# Side-chain swaps in a nanobody against a Kosmotoga DsrE family protein

Our target is a DsrE family protein from Kosmotoga: MKKVVIILSTGEEEKLITGLMFAVNAIKYHWFEDVKIFLFGPAEMRVTKSERPRKLLKEIENLGGFATACKFLSDRNNISEYLIHIGLKVDYVGEPISELINNEYIPMVF

Our starting nanobody, numbered sequentially along the chain, is: EVQLVESGGGLVQAGGSLRLSCVASGILIEDDTMAWYRQPPGNERDWVATIKDDSTAHQDSVKGRFTVSRDNAKNTLYLQMNSLEPEDTATYYCWDFNHVIWGQGTLVTVSS

Folding the sequences together gives this model.
């Protein structure tokens, strides 16, 4: 089975939902050997405003997964503590994403 | 029945204060991440403040003016709002992240 890294960068709610639903189902039904999930700026802000993405992130947590938001962007937008409170990890993501891709993770961008 | 019920909203003059309450029933909020959100007329609902354990966070526009807190004995979340501005006019909602439930909202109107 393949390994995937799901990168969520869109500020559009329906596209963000699509990526999150894919991630939830991929974990729930074991579609891949491993699923890693990252959020970037526009997606991070959309999460602060929309309930539907937050419900899906909670479902990921309930399945034993987690998502990581980019610390540089969340600090710039002053939402890092909010994201941590709702169950996301907040860290620098450039090197971790690069290491995953170099380690045969297939990137999927939404 | 699981409910969050907000109260304490109303009409207040700019510079005034209000304290909002959110009483939970059917669940205990003690170990939950709780939040206040607000929805100004014609705009999206946006976060105001969150509380998890003893940690609180406040949106930049309300820092120093609003304080989120809770009283576990009363199973109640509070938002103390000081130095209110017309821009604070909104319906305020209580949210429980763990149980995924909203309250019905309480309207705050700040007049100049």
């Amino acid at each position: 089975m393949k390994k995937v890294v799901i990168i969520l960068s869109t500020g559009e709610e329906e596209k963000l939902i699509t990526g999150l639903m894919f991630a939830v189902n991929a974990i729930k039904y074991h579609w891949f050997e491993d699923v890693k999930i990252f959020l970037f700026g526009p997606a991070e802000m959309r999460v602060t405003k929309s309930e539907r993405p937050r419900k899906l992130l909670k479902e990921i947590e309930n399945l034993g997964g987690f998502a990581t938001a980019c610390k540089f962007l969340s600090d710039r937008n002053n939402i890092s503590e909010y994201l941590i409170h709702i169950g996301l990890k907040v860290d620098y993501v450039g090197e971790p994403i690069s290491e995953l891709i170099n380690n045969e993770y297939i990137p999927m961008v939404f | 029945e699981v409910q969050l019920v907000e109260s304490g909203g109303g009409l207040v003059q700019a510079g005034g204060s209000l304290r909002l309450s959110c009483v939970a029933s059917g669940i205990l909020i003690e170990d939950d991440t709780m939040a206040w959100y607000r929805q100004p007329p014609g705009n999206e609902r946006d976060w105001v403040a969150t509380i998890k354990d003893d940690s609180t966070a406040h949106q930049d526009s309300v820092k120093g003016r609003f304080t989120v807190s809770r009283d576990n004995a009363k199973n109640t979340l509070y938002l103390q709002m000081n130095s209110l501005e017309p821009e604070d006019t909104a319906t305020y909602y209580c949210w429980d992240f763990n149980h995924v439930i909203w309250g019905q909202g309480t309207l705050v109107t700040v007049s100049s």

Every structure and binding effect here comes from computation, not measurement.

## CDR3 and the surface around target H85

We begin with V100->L in the binder's CDR3, where the valine rests against target K55. Introducing this swap raises the predicted affinity, and the variant becomes the running best. Curiously, the leucine holds no steady contact with the target, so the contacts don't explain the gain.

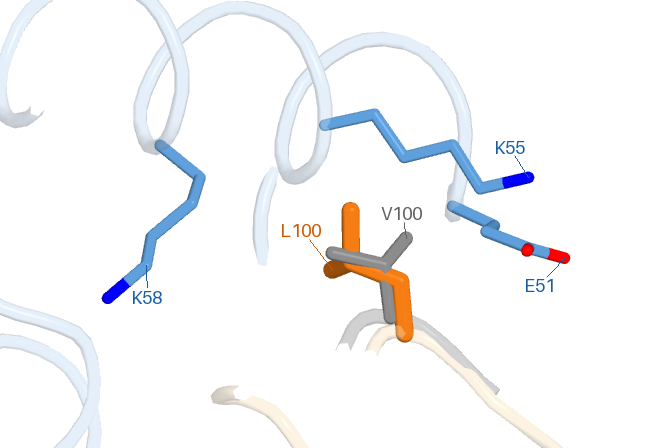
V100->L is shown near target E51, K55 and K58, with the old side chain gray, the new one orange and target residues blue. Here and below, any dashes link polar atoms that lie close in one sampled model; only those that persist from model to model count as bonds in the text.

Now take T33->K + S55->D. T33, in CDR1, lies against target H85 and hydrogen-bonds to its backbone, while S55, in CDR2, also hydrogen-bonds to H85. Predicted target engagement is greatly reduced, so we keep neither swap. No reliable bound arrangement emerges. Charges may be hard to accommodate beside H85, but we can't say which swap is responsible.

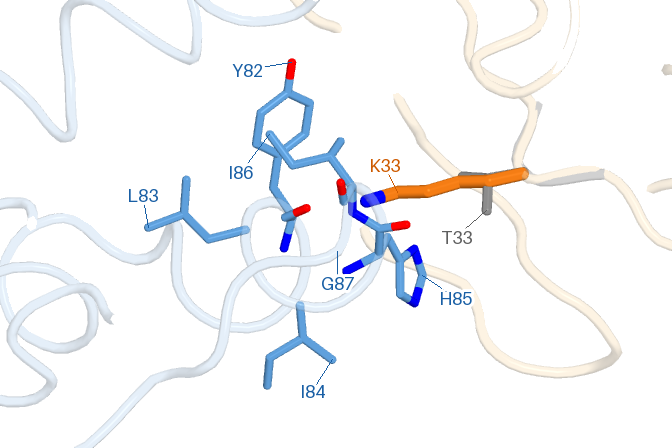
T33->K is laid onto the earlier design's pose, near target Y82, H85 and I86.

In CDR2, we try T50->I + Q59->A. T50 touches target Y82 and H85 and hydrogen-bonds to the latter, while Q59 has no lasting contact. Binding is predicted to improve, and both swaps carry forward.

I50 gives up the hydrogen bond but stays against both rings. Binder S55 adds a backbone hydrogen bond to H85, and binder F97 and L100 reach target K58, although F97 leaves Y82. A greasier side chain plausibly suits those rings, but the paired swaps prevent us from crediting it alone.

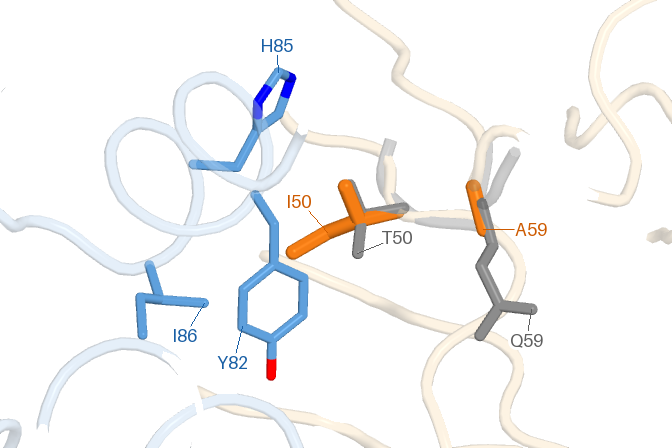
T50->I + Q59->A is shown with target Y82, H85 and I86.

Back in CDR3, F97->H replaces a ring that now sits against target R54, K58 and I86. Introducing it raises the computed affinity, giving us a new running best. The histidine keeps R54 and I86, lets go of K58, and hydrogen-bonds to the backbone of I86. It probably helps by offering a flat packing surface and a polar nitrogen in the same compact side chain.

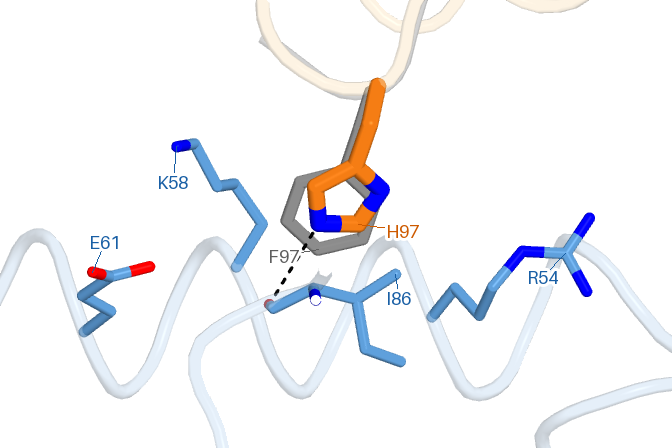
F97->H is shown with target R54, K58, E61 and I86.

What about I50->F, where the isoleucine leans on target Y82 and H85? Modelled engagement falls far below the running best, so isoleucine stays. The phenylalanine keeps those partners and reaches target E81, and other contacts appear elsewhere, but binder S55 loses its hydrogen bonds to H85. The larger ring may be pushing that part of CDR2 out of position.

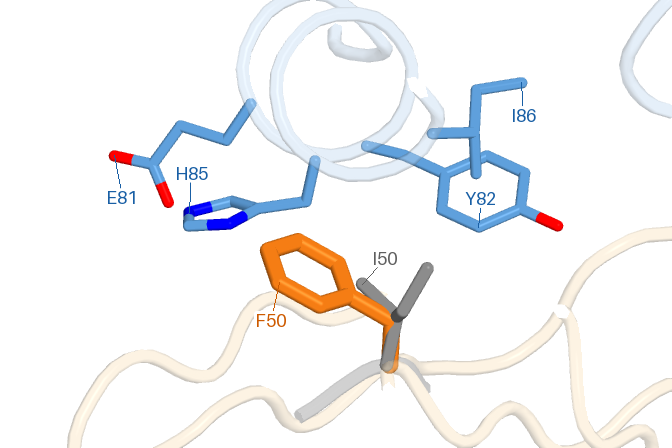
I50->F is shown with target E81, Y82, H85 and I86.

Next comes T33->I + A57->L. T33 still bonds to the backbone of target H85, and A57 just grazes target E81 and H85. Predicted binding is severely impaired, and we drop the pair. We have no trustworthy structure to read contacts from. Both swaps add bulk near H85, so crowding is a reasonable guess.

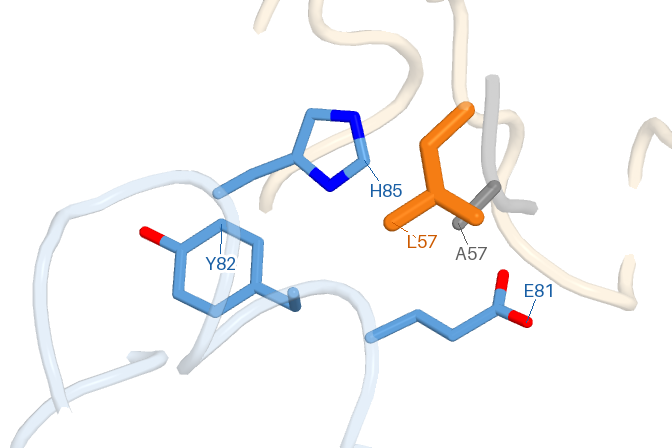
A57->L is shown with target E81, Y82 and H85.

With H97->R, we replace the histidine that touches target R54 and I86 and bonds to the I86 backbone. Introducing arginine sharply lowers the predicted affinity, so H97 remains. This variant can't be placed on the target with confidence. A long, positive side chain is probably unwelcome beside the target's own positive R54 and K58.

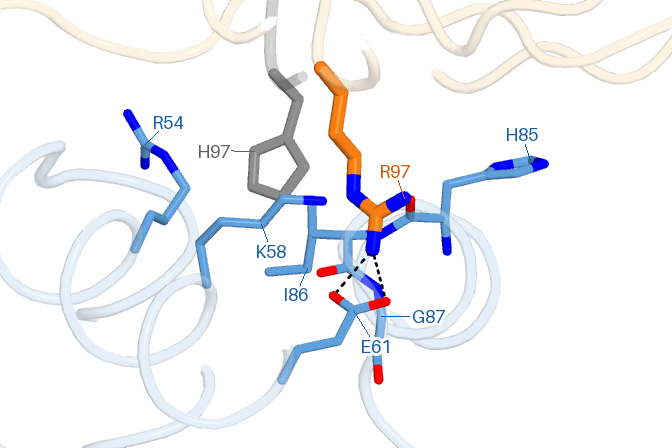
H97->R is shown with target R54, K58, E61 and I86.

## The CDR2 edge and the target helix from E51 to K58

A59->T changes a CDR2 residue with no regular partner on the target. Predicted engagement is comparable to the running best, and we keep alanine. Threonine finds no partner either, which suggests that this position has little say in the interface.

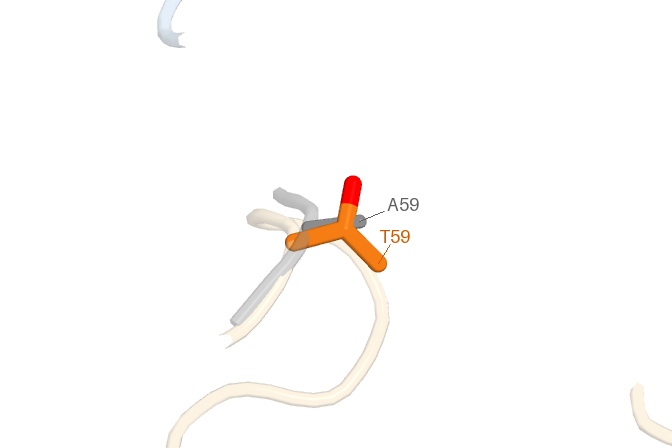
A59->T is shown with no target residue close enough to be drawn.

Now consider W95->G, which removes a CDR3 side chain that only brushes target E51, R54 and K55. Modelled binding improves, and glycine joins the running best. It makes no stable contact itself. Binder H97 gains contact with target K58, while binder W102 loses its hydrogen bond to target E51. Perhaps removing a bulky, underused ring lets the loop settle better, though the contacts only hint at that.

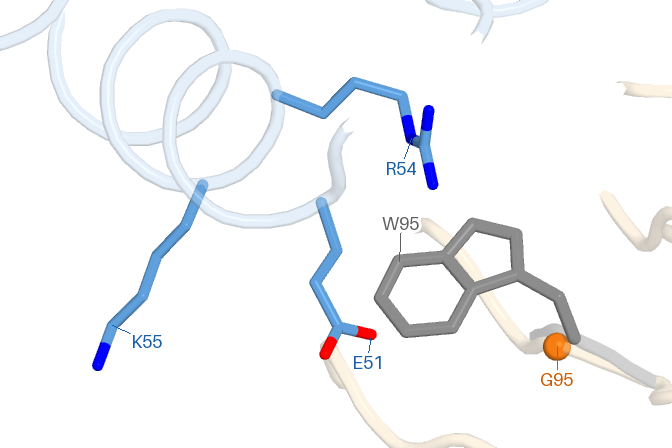
W95->G is shown with target E51, R54 and K55.

Along the same loop, N98->H replaces an asparagine that scarcely reaches target K58. Introducing it greatly lowers the expected affinity, and we set it aside. H98 does press against K58, and binder W102 regains its bond to target E51, but binder L100 loses K58. The ring may be displacing a more useful contact.

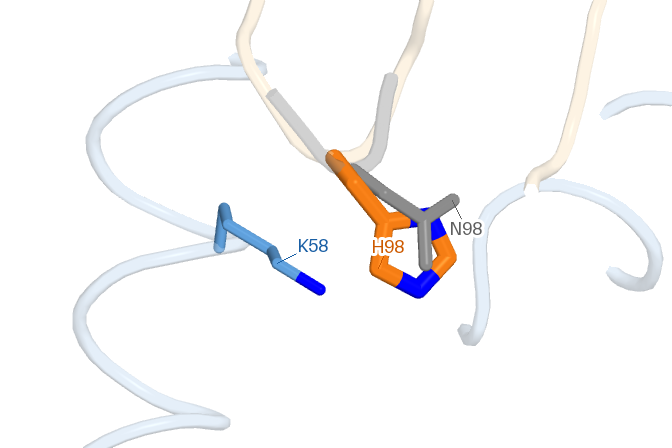
N98->H is shown with target K58.

T33->L + N98->D changes both the threonine bonded to target H85 and that asparagine at the fringe of K58. Computed engagement is far weaker than for the running best, which stays as it is.

D98 forms a salt bridge with K58, and L33 lies against target H85 and I86 without the threonine's hydrogen bond. Binder S55 loses its backbone bond to H85, and binder H97 loses both K58 and its bond to the I86 backbone. Leucine may be crowding its neighbours, though this variant alone can't separate the swaps.

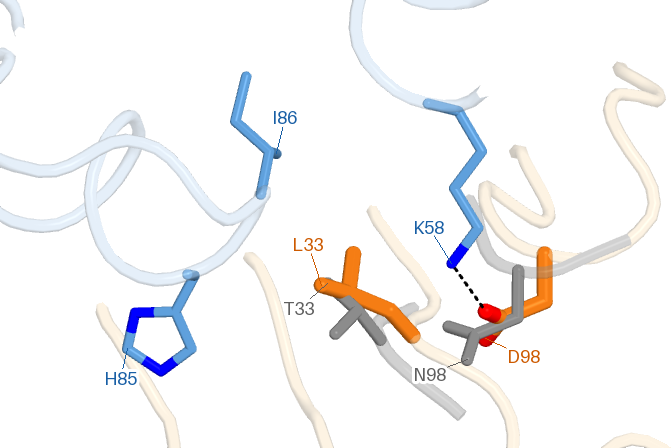
T33->L + N98->D is shown with target K58, H85 and I86.

We turn to K52->L + L100->W. Binder K52 skims target H85, and L100 rests on target K55 and K58. Predicted binding is essentially preserved, so the running best stands. L52 remains marginal, while W100 spreads across target E51, R54, K55 and K58. Binder E44 picks up packing against target K49, but binder H97 loses K58. The gains and losses may simply cancel.

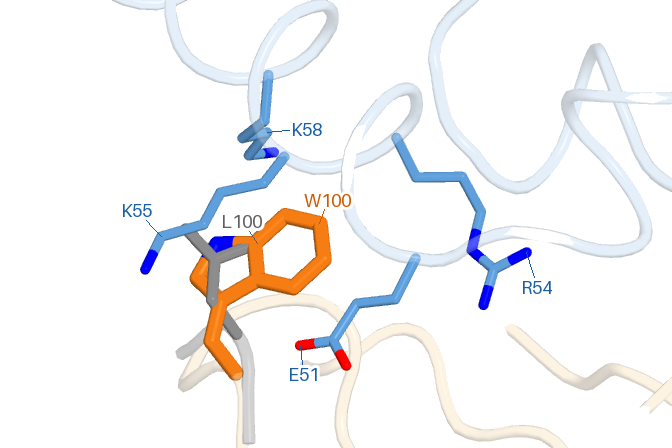
L100->W is shown with target E51, R54, K55 and K58.

## Around target K58, H85 and I86

In H97->N + N98->Y, the outgoing histidine touches target R54, K58 and I86 and bonds to the I86 backbone, while N98 lightly meets K58. Introducing the pair cuts the predicted affinity steeply, and neither swap is kept. N97 retains only packing against I86. Y98 contacts K58 as binder L100 loses it, echoing what we see with H98. Either swap could be costly.

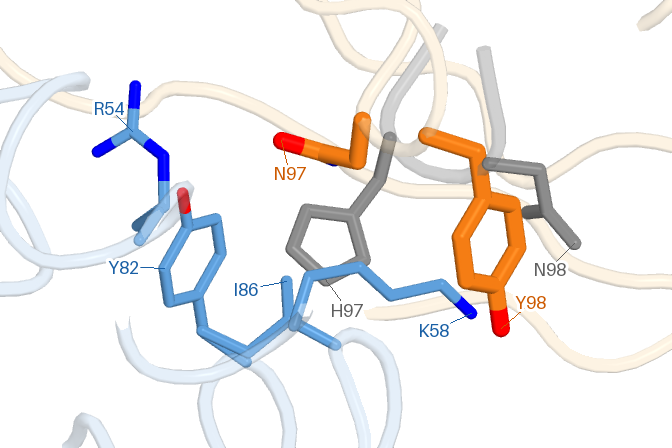
H97->N + N98->Y is shown with target R54, K58, Y82 and I86.

H97->I changes that same histidine, with the same partners, on its own. Modelled engagement drops a long way, so we retain histidine. Isoleucine touches only target I86 and has no side-chain group to bond to its backbone. Hydrophobic packing alone seems a poor substitute for a polar ring that also reaches R54 and K58.

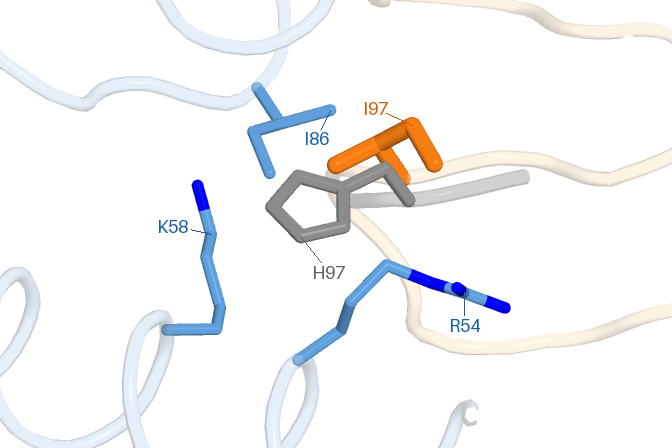
H97->I is shown with target R54, K58 and I86.

Now we try T33->I + A57->I, with T33 bonded to target H85 and A57 resting against target E81. Binding is predicted to be heavily impaired, and we discard both swaps. I33 touches H85 without the hydrogen bond, and I57 covers target E81, Y82 and H85. Binder S55 again loses its backbone bond to H85, suggesting too much bulk at one or both positions.

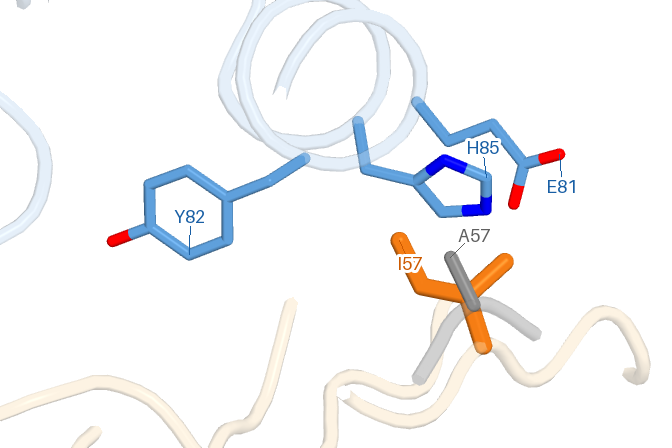
A57->I is shown with target E81, Y82 and H85.

T33->V + N98->D again replaces the threonine bonded to target H85 and the asparagine grazing target K58. Introducing this pair raises the predicted affinity, and both swaps carry forward. V33 sits against H85, and D98 makes its salt bridge with K58. In the framework, Y37 gains a hydrogen bond to target R54, and E44 settles against target K49.

Compare T33->L + N98->D, built on the same running best. Only position 33 differs, so here the predictions clearly prefer valine to leucine, probably because valine is close to threonine in size and shape. The threonine's hydrogen bond appears dispensable in this setting. The salt bridge plausibly helps, but no variant tests it alone.

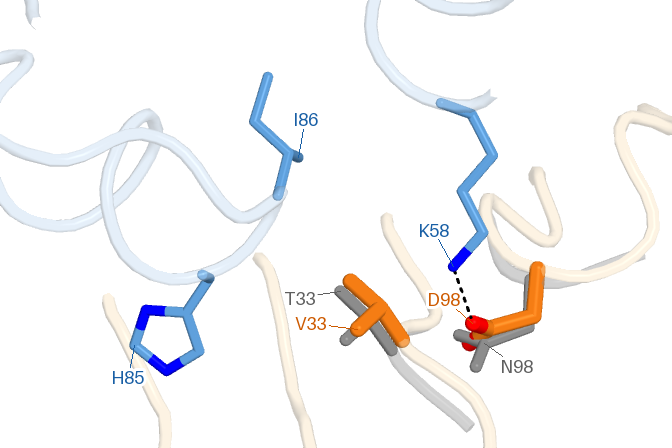
T33->V + N98->D is shown with target K58, H85 and I86.

## The whole interface

Our best design overall carries T33->V + T50->I + Q59->A + W95->G + F97->H + N98->D + V100->L. It is predicted to bind far better than the start, with a confidently modelled interface.

Its sequence is: EVQLVESGGGLVQAGGSLRLSCVASGILIEDDVMAWYRQPPGNERDWVAIIKDDSTAHADSVKGRFTVSRDNAKNTLYLQMNSLEPEDTATYYCGDHDHLIWGQGTLVTVSS

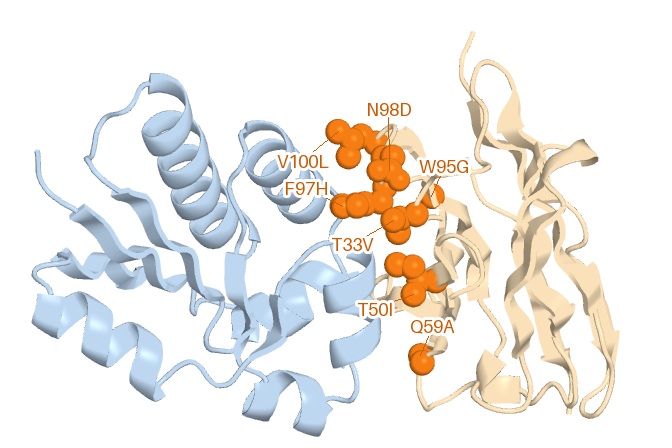
The whole complex is shown with the target pale blue, the binder pale orange and the side chains that differ from the start as orange spheres.

So what does this target want? Around its E81, Y82 and H85, the predictions favor a close fit from modest binder side chains: valine at 33, isoleucine at 50, alanine at 57, and serine at 55 with its hydrogen bonds intact.

Along the target's R54, K55 and K58, they favor a CDR3 with histidine at 97, which also bonds to the backbone of target I86. That loop does best with glycine at 95, leucine at 100 and, alongside V33, aspartate at 98.

The binder's framework supplies further contacts, though no swap tests them. Its aromatic Y37 and W47 meet target Y82, and its W102 meets target E51 and K55. Its acidic E44 and D46 engage the patch formed by target R46 and K49, while its D60 bonds to target N78.

The predictions argue against arginine or isoleucine at 97, rings at 98, and extra bulk around target H85. Above all, they disfavor side chains that win more contact at the cost of the hydrogen bonds made by binder S55 and H97.